# Mutating a minibinder against a DUF7674 domain-containing protein

The target is a DUF7674 domain-containing protein from Pseudomonadota.

Target sequence: MNQKAHRSQLIAAIKEKFPELRAEINQERGLLLYEVAVLIRFVQAKIDLGDRESVPVAYQLLNEFYMNGNLAVSSIIRDAVAEDLVLTQTKSLDRTWAFSLLPAALKAERKAWFEFMGYKPE

Starting minibinder: MSELQKAFLRGIRRLVFNYAVKGRFSKEELKEKLKRFLNHHKDSEELKELVEEAREKVKEYFGD

Co-folded model of the target and the binder:
């Protein structure tokens, strides 16, 4: 209602939940777009490995800050999930489970963005 | 600038970002994706000038 979550709260939450990312995030310190990109690359790797435990945890963190973050935070998360996360299916890699686990709000943002960009529906 | 126009420019920036920073696709794929995006919005009255401007910039950048 009053204060939306700030970028420092997002970064702290990422480091707390995924301590293994601290060093990479610190290398991008002060550049929110690149700091969030570290998490997105981690999530992408986990999706591609079929890590059904890590992915929902990361999704919940992303959804929490999408819903409760200030404009800078929510916009970067929206854009990263809608565009940067690869959820397409190939002969060798089925990502349907990861798409199905997307939180509803983020899935809706991704859907709207695909329609706007003229991409095939997922 | 309208919200639709802002979203259009964001779409351009996202395609360029995915190419230049993320390395998601080749320069030729960027050209294709930009052309498809511009064509997708070709009939929008509100985006008409932005689409025309973007087409000229694509020609300049890719040497067409």
């Amino acid at each position: 209602m009053n204060q939306k979550a700030h970028r420092s709260q997002l970064i702290a939450a990422i480091k707390e939940k995924f301590p293994e990312l601290r060093a990479e995030i610190n290398q991008e310190r002060g550049l929110l777009l690149y700091e969030v990109a570290v998490l997105i690359r981690f999530v992408q790797a986990k999706i591609d490995l079929g890590d059904r435990e890590s992915v929902p945890v990361a999704y919940q963190l992303l959804n929490e800050f999408y819903m409760n973050g200030n404009l800078a935070v929510s916009s970067i998360i929206r854009d990263a999930v809608a565009e940067d996360l690869v959820l397409t299916q190939t002969k060798s890699l089925d990502r349907t489970w990861a798409f199905s686990l997307l939180p509803a709000a983020l899935k809706a943002e991704r859907k709207a963005w695909f329609e706007f960009m003229g991409y095939k529906p997922e | 600038m309208s919200e639709l126009q802002k979203a259009f420019l964001r779409g351009i920036r996202r395609l360029v970002f995915n190419y230049a920073v993320k390395g998601r696709f080749s320069k030729e794929e960027l050209k294709e994706k930009l052309k498809r995006f511009l064509n997708h919005h070709k009939d929008s009255e509100e985006l008409k000038e932005l689409v025309e401007e973007a087409r000229e910039k694509v020609k300049e950048y890719f040497g067409d």

All structures and binding outcomes here are computational predictions, and none has been measured.

## A7F

With the starting binder as the reference, what does the mutation A7F in its first helix do?

Prediction: It is computed to be strongly unfavorable. A7 rests against target F116, but the candidate with phenylalanine cannot be reliably placed on the target. A rigid ring may be hard to accommodate beside F116. The reference stays.

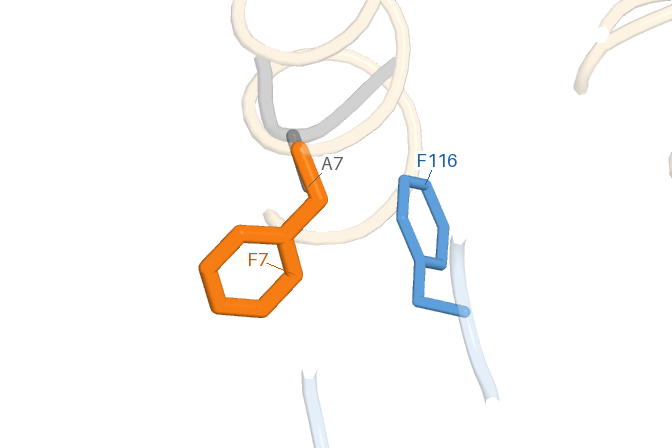
A7F near target F116, with the candidate laid onto the earlier pose, the old side chain gray, the new one orange and target residues blue. Each close-up shows one of several predicted models, with close polar atoms joined by dashes; the text goes by what most predictions agree on, which may be fewer bonds.

## F8V, L15I, F17Q and K22F

How does the binder fare with F8V, L15I, F17Q and K22F, all in helix 1?

Prediction: It is a much poorer predicted binder and is set aside. In the reference, F8 grazes target F116, L15 meets target M117, F17 lies against target L33, and K22 forms a salt bridge with target D84. No dependable complex emerges for the candidate. Making position 17 polar could cost hydrophobic contact, but no single mutation can be blamed.

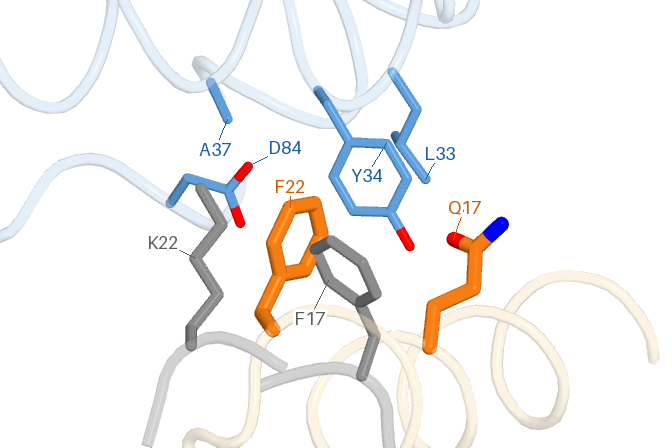
K22F and F17Q with target L33, Y34, A37 and D84.

## F8I, G11K, L15I and R24W

What follows from combining F8I, G11K and L15I in helix 1 with R24W in the adjoining loop?

Prediction: The set is expected to reduce affinity sharply, so the reference stands. Binder G11 lies just within reach of target W113 and M117, where a long side chain may not fit. Binder R24 hydrogen-bonds to the backbone of target D84, which tryptophan might not reproduce. The candidate's placement is too uncertain to test either idea.

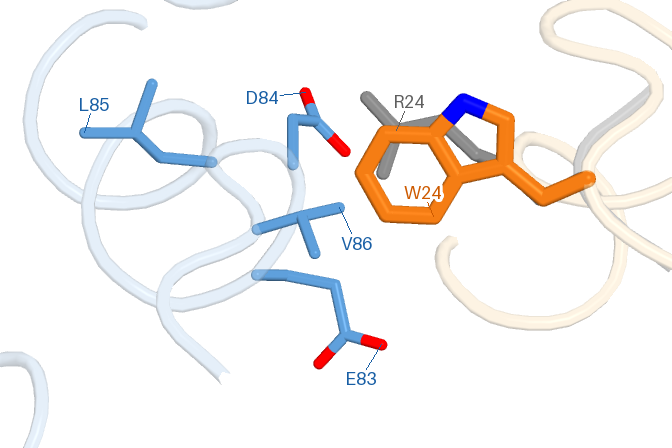
R24W, laid onto the earlier pose, beside target E83, D84, L85 and V86.

## A7I, V21I, R36K and E52K

What happens with A7I, V21I, R36K and E52K, spread over the binder's three helices?

Prediction: Together they are predicted to weaken binding greatly and are dropped. Binder R36 and E52 have no consistent target partner, V21 only brushes target Y34, and A7 contacts target F116. A branched isoleucine might crowd F116, though the combination and the lack of a credible bound model leave the cause open.

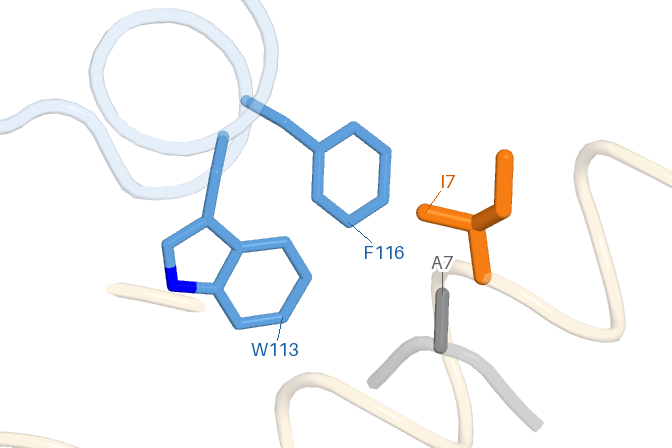
A7I beside target W113 and F116.

## F37E

What is the effect of F37E in the binder's second helix?

Prediction: This mutation is computed to be highly unfavorable. Binder F37 nestles against target F116 and M117, and with glutamate the binder finds no convincing position. Replacing an aromatic ring with a charge probably spoils the match to this hydrophobic patch. F37 is kept.

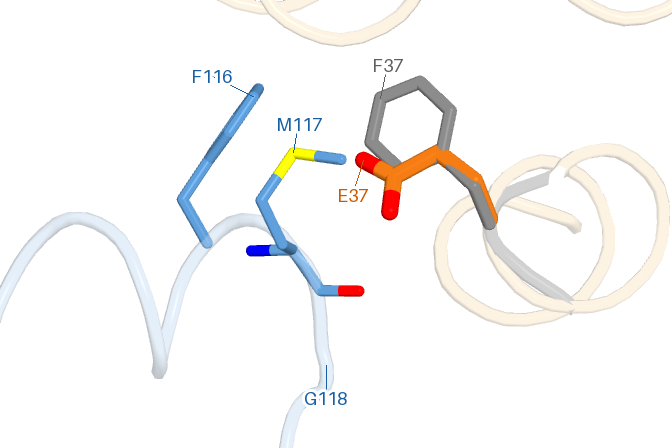
F37E, laid onto the earlier pose, with target F116, M117 and G118.

## F8D, G11V, R14A and R24E

How do F8D, G11V, R14A and R24E change the outlook?

Prediction: The candidate is a far poorer predicted binder, and the reference holds. Binder R14 forms a salt bridge with target D84, and R24 bonds to that residue's backbone. The mutations remove both arginines, add acidic groups and enlarge position 11. Repulsion from the target's acidic surface is plausible, but there is no trustworthy complex to confirm it.

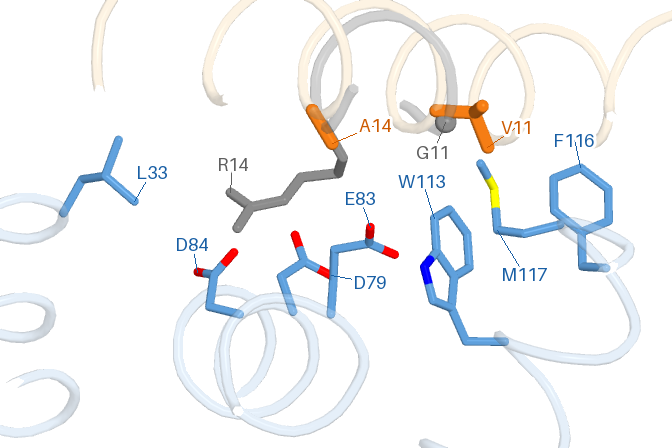
R14A and G11V, laid onto the earlier pose, with target L33, D79, E83, D84, W113, F116 and M117.

## H41N

What does H41N in binder helix 2 do?

Prediction: It is expected to reduce affinity substantially and is not kept. Binder H41 both leans on target F116 and hydrogen-bonds to its backbone. Asparagine can form hydrogen bonds but is shorter and has no ring, which may be why this candidate has no well-defined binding mode.

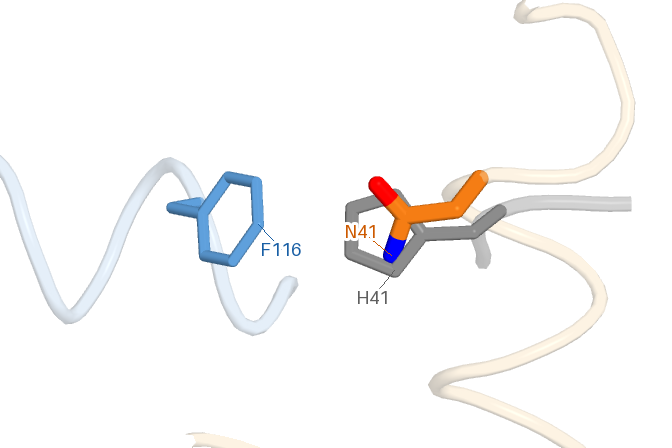
H41N beside target F116.

## H41Y

And what about H41Y?

Prediction: Tyrosine is also predicted to weaken binding severely, so histidine stays. Again the complex is uncertain. Tyrosine supplies a ring, but its polar group lies farther out. The two substitutions suggest that histidine's particular size and geometry let it touch target F116 and bond to its backbone at once.

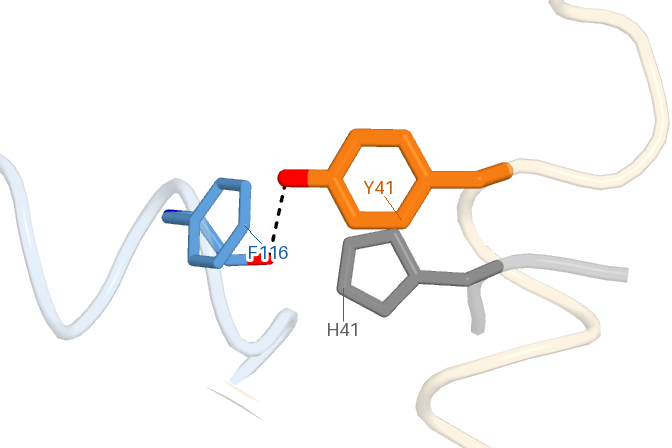
H41Y beside target F116.

## R14L

How does R14L in binder helix 1 compare with the reference?

Prediction: Expected affinity is essentially unchanged. The salt bridge from R14 to target D84 goes, while leucine settles against target D79, E83 and W113. The new packing may offset the lost charge pair, so that bridge appears dispensable. With no gain, R14 remains.

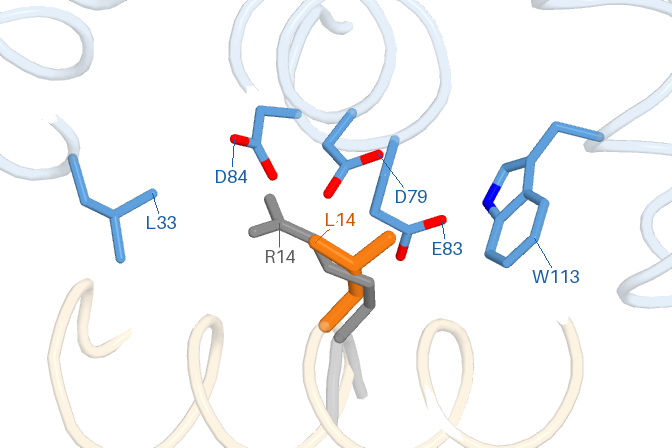
R14L with target L33, D79, E83, D84 and W113.

## A7K

What comes of A7K in binder helix 1?

Prediction: It is predicted to strengthen binding. Alanine contacts target F116, whereas lysine reaches both F116 and W113. Its flexible hydrocarbon stem can presumably follow the aromatic surfaces while its charged tip stays in water, a fit that phenylalanine or isoleucine may not manage. The A7K candidate becomes the reference.

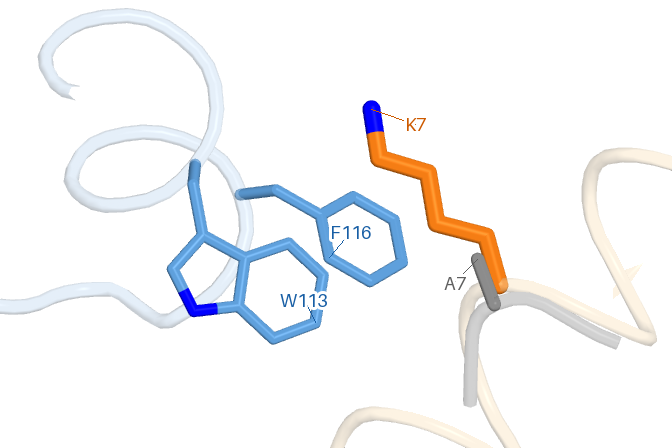
A7K with target W113 and F116.

## K22F

What does K22F, at the end of binder helix 1, do on its own?

Prediction: The mutation is expected to enhance affinity greatly. Lysine's salt bridge to target D84 gives way to a ring lying against target A37, I40, R41 and D84. Elsewhere, binder F17 gains contact with target Y34 and binder R14 with target D79 and E83, while binder N18 loses its hydrogen bond to target E83.

Covering this partly hydrophobic site seems worth more than the exposed charge pair. The earlier setback involving K22F may therefore reflect its companion mutations or the absence of K7. K22F joins A7K in the reference.

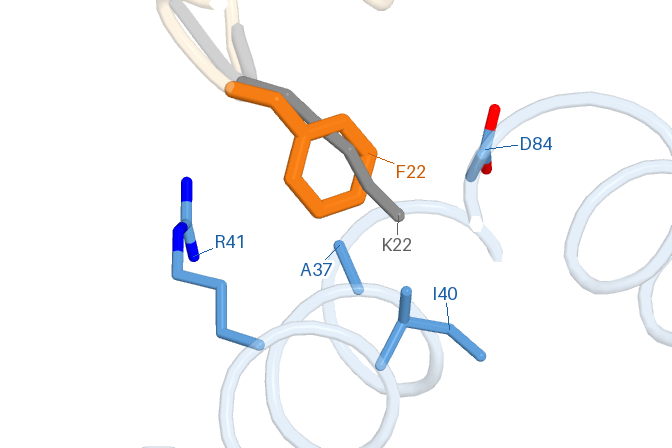
K22F, with the old binder laid onto the new pose, beside target A37, I40, R41 and D84.

## L4W, R14V, N18V and F22Y

How do L4W, R14V, N18V and F22Y perform together in helix 1?

Prediction: The combination is computed to be very unfavorable and is discarded. W4 still touches target F116, but the valines give up R14's salt bridge and N18's hydrogen bond, both now made to target D84. Y22 contacts target A37, A80 and D84, losing I40 and R41.

Binder R24 gains a salt bridge to target D84, but binder K7 leaves target W113, and binder F17 leaves target Y34 and A37. Weaker packing and lost polar bonds may both contribute.

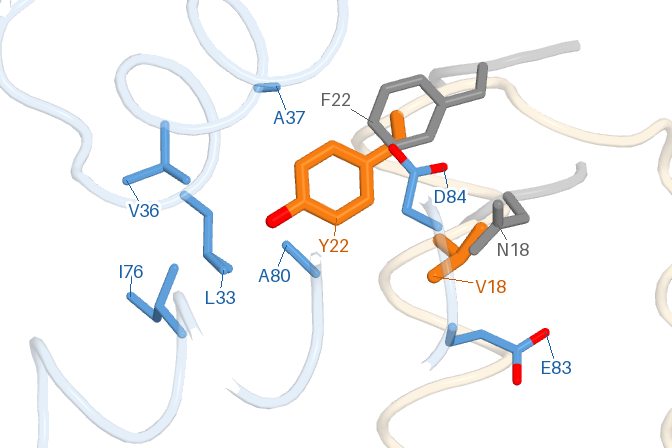
F22Y and N18V with target L33, V36, A37, I76, A80, E83 and D84.

## K6E

What does reversing a charge in binder helix 1 with K6E do?

Prediction: It is computed to be about neutral. Neither side chain engages the target consistently, which probably explains the tolerance. Binder F17 loses contact with target A37 at no evident cost. The reference keeps K6.

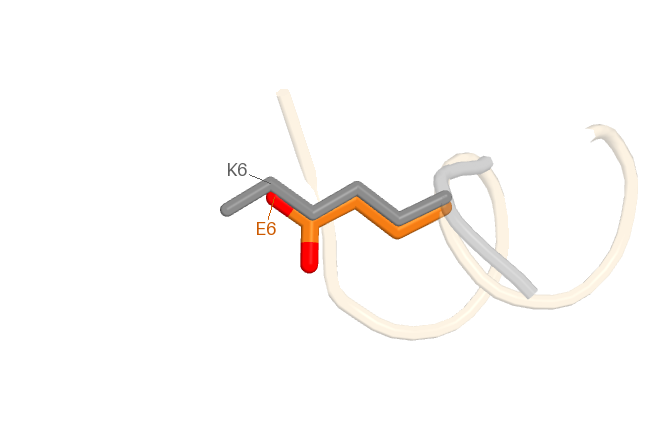
K6E, with no target residue close enough to be drawn.

## L4A, F8L, R14W and V21I

What is the result of L4A, F8L, R14W and V21I?

Prediction: They are predicted to weaken binding markedly and are not adopted. In the reference, L4 touches target F116, R14 fits among target D79, E83, D84 and W113, and V21 meets target Y34 while its backbone bonds to target R41. Tryptophan may be too bulky at position 14, where leucine was tolerated, but the candidate cannot be placed reliably and the mutations are not separated.

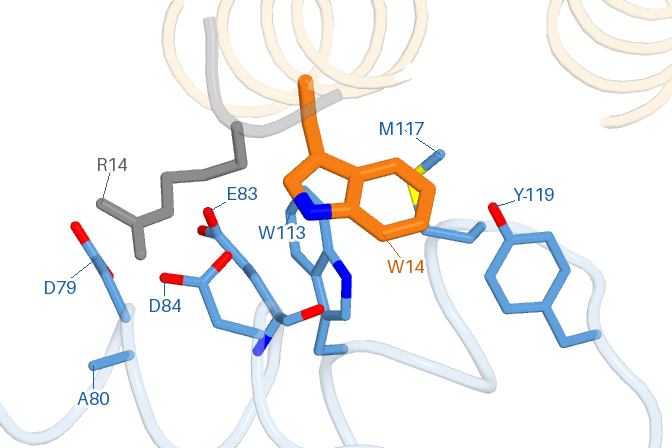
R14W among target D79, A80, E83, D84, W113, M117 and Y119.

## L4M, K7R, N18L and F22K

Where do L4M, K7R, N18L and F22K leave the binder?

Prediction: It becomes a much poorer predicted binder, so the reference is retained. M4 keeps the contact with target F116, and R7 those with W113 and F116. L18 and K22, however, disengage from the target, and the binder shifts.

Binder R10 and R14 form new polar bonds with target E83, but binder F17 loses target L33 and Y34. Reversing K22F is a likely contributor, given its effect alone, though the others may share the cost.

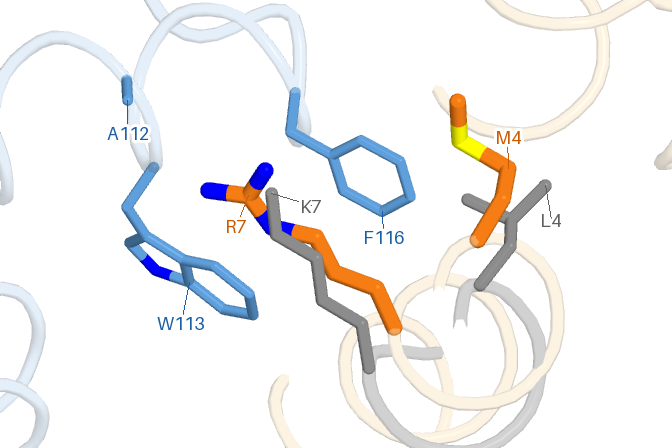
K7R and L4M with target A112, W113 and F116.

## R13G, K27P, K35Y and N39D

What about R13G in helix 1 with K27P, K35Y and N39D in helix 2?

Prediction: This set is computed to be favorable. None of these positions has a lasting target contact before or after, and binder R10 and R24 lose their packing against target W113 and V86, respectively. The contacts do not explain the gain. An effect on the binder's fold or charge is possible, but no single mutation can be credited. The whole set enters the reference.

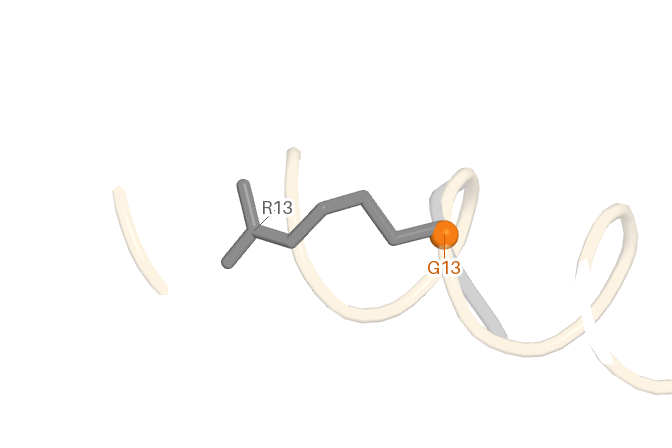
R13G, with no target residue near enough to be drawn.

## L4V

How does L4V, near the start of binder helix 1, fare?

Prediction: Predicted binding stays about level. Valine touches target F116 just as leucine does, suggesting that a smaller hydrophobic side chain suffices here. L4 is retained.

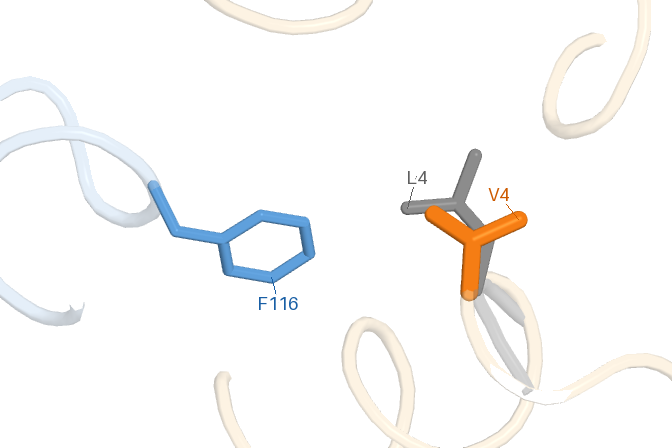
L4V beside target F116.

## The resulting design

The best design carries A7K, R13G, K22F, K27P, K35Y and N39D. It is a far better predicted binder than the starting one, and its interface is modelled with confidence.

Final sequence: MSELQKKFLRGIGRLVFNYAVFGRFSPEELKEKLYRFLDHHKDSEELKELVEEAREKVKEYFGD

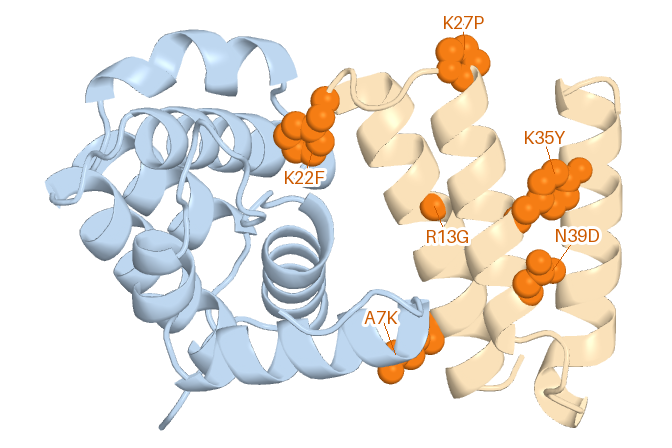
The whole final complex, with the target pale blue, the binder pale orange and side chains that differ from the start shown as orange spheres.

## What does this target want from a binder?

Around target W113, F116 and M117, the predictions favor a flexible lysine at binder position 7, phenylalanine at 37 and histidine at 41. Binder L15 and leucine or valine at 4 add hydrophobic contact, while binder H40 bonds to the backbone of target E115.

Along the target helix bearing L33, Y34, A37, I40 and R41, they favor phenylalanine at binder position 22, the largest gain from a single mutation, with F17 and V21 packing nearby.

Facing target D79, E83 and D84, the best model keeps binder R10, R14, N18 and R24 for salt bridges and hydrogen bonds, although leucine did about as well at 14 in the starting design.

The predictions argue against phenylalanine at binder position 7, glutamate at 37, and asparagine or tyrosine at 41. Changing several interface positions at once is also consistently computed to be unfavorable here, though those candidates do not show which mutations are responsible.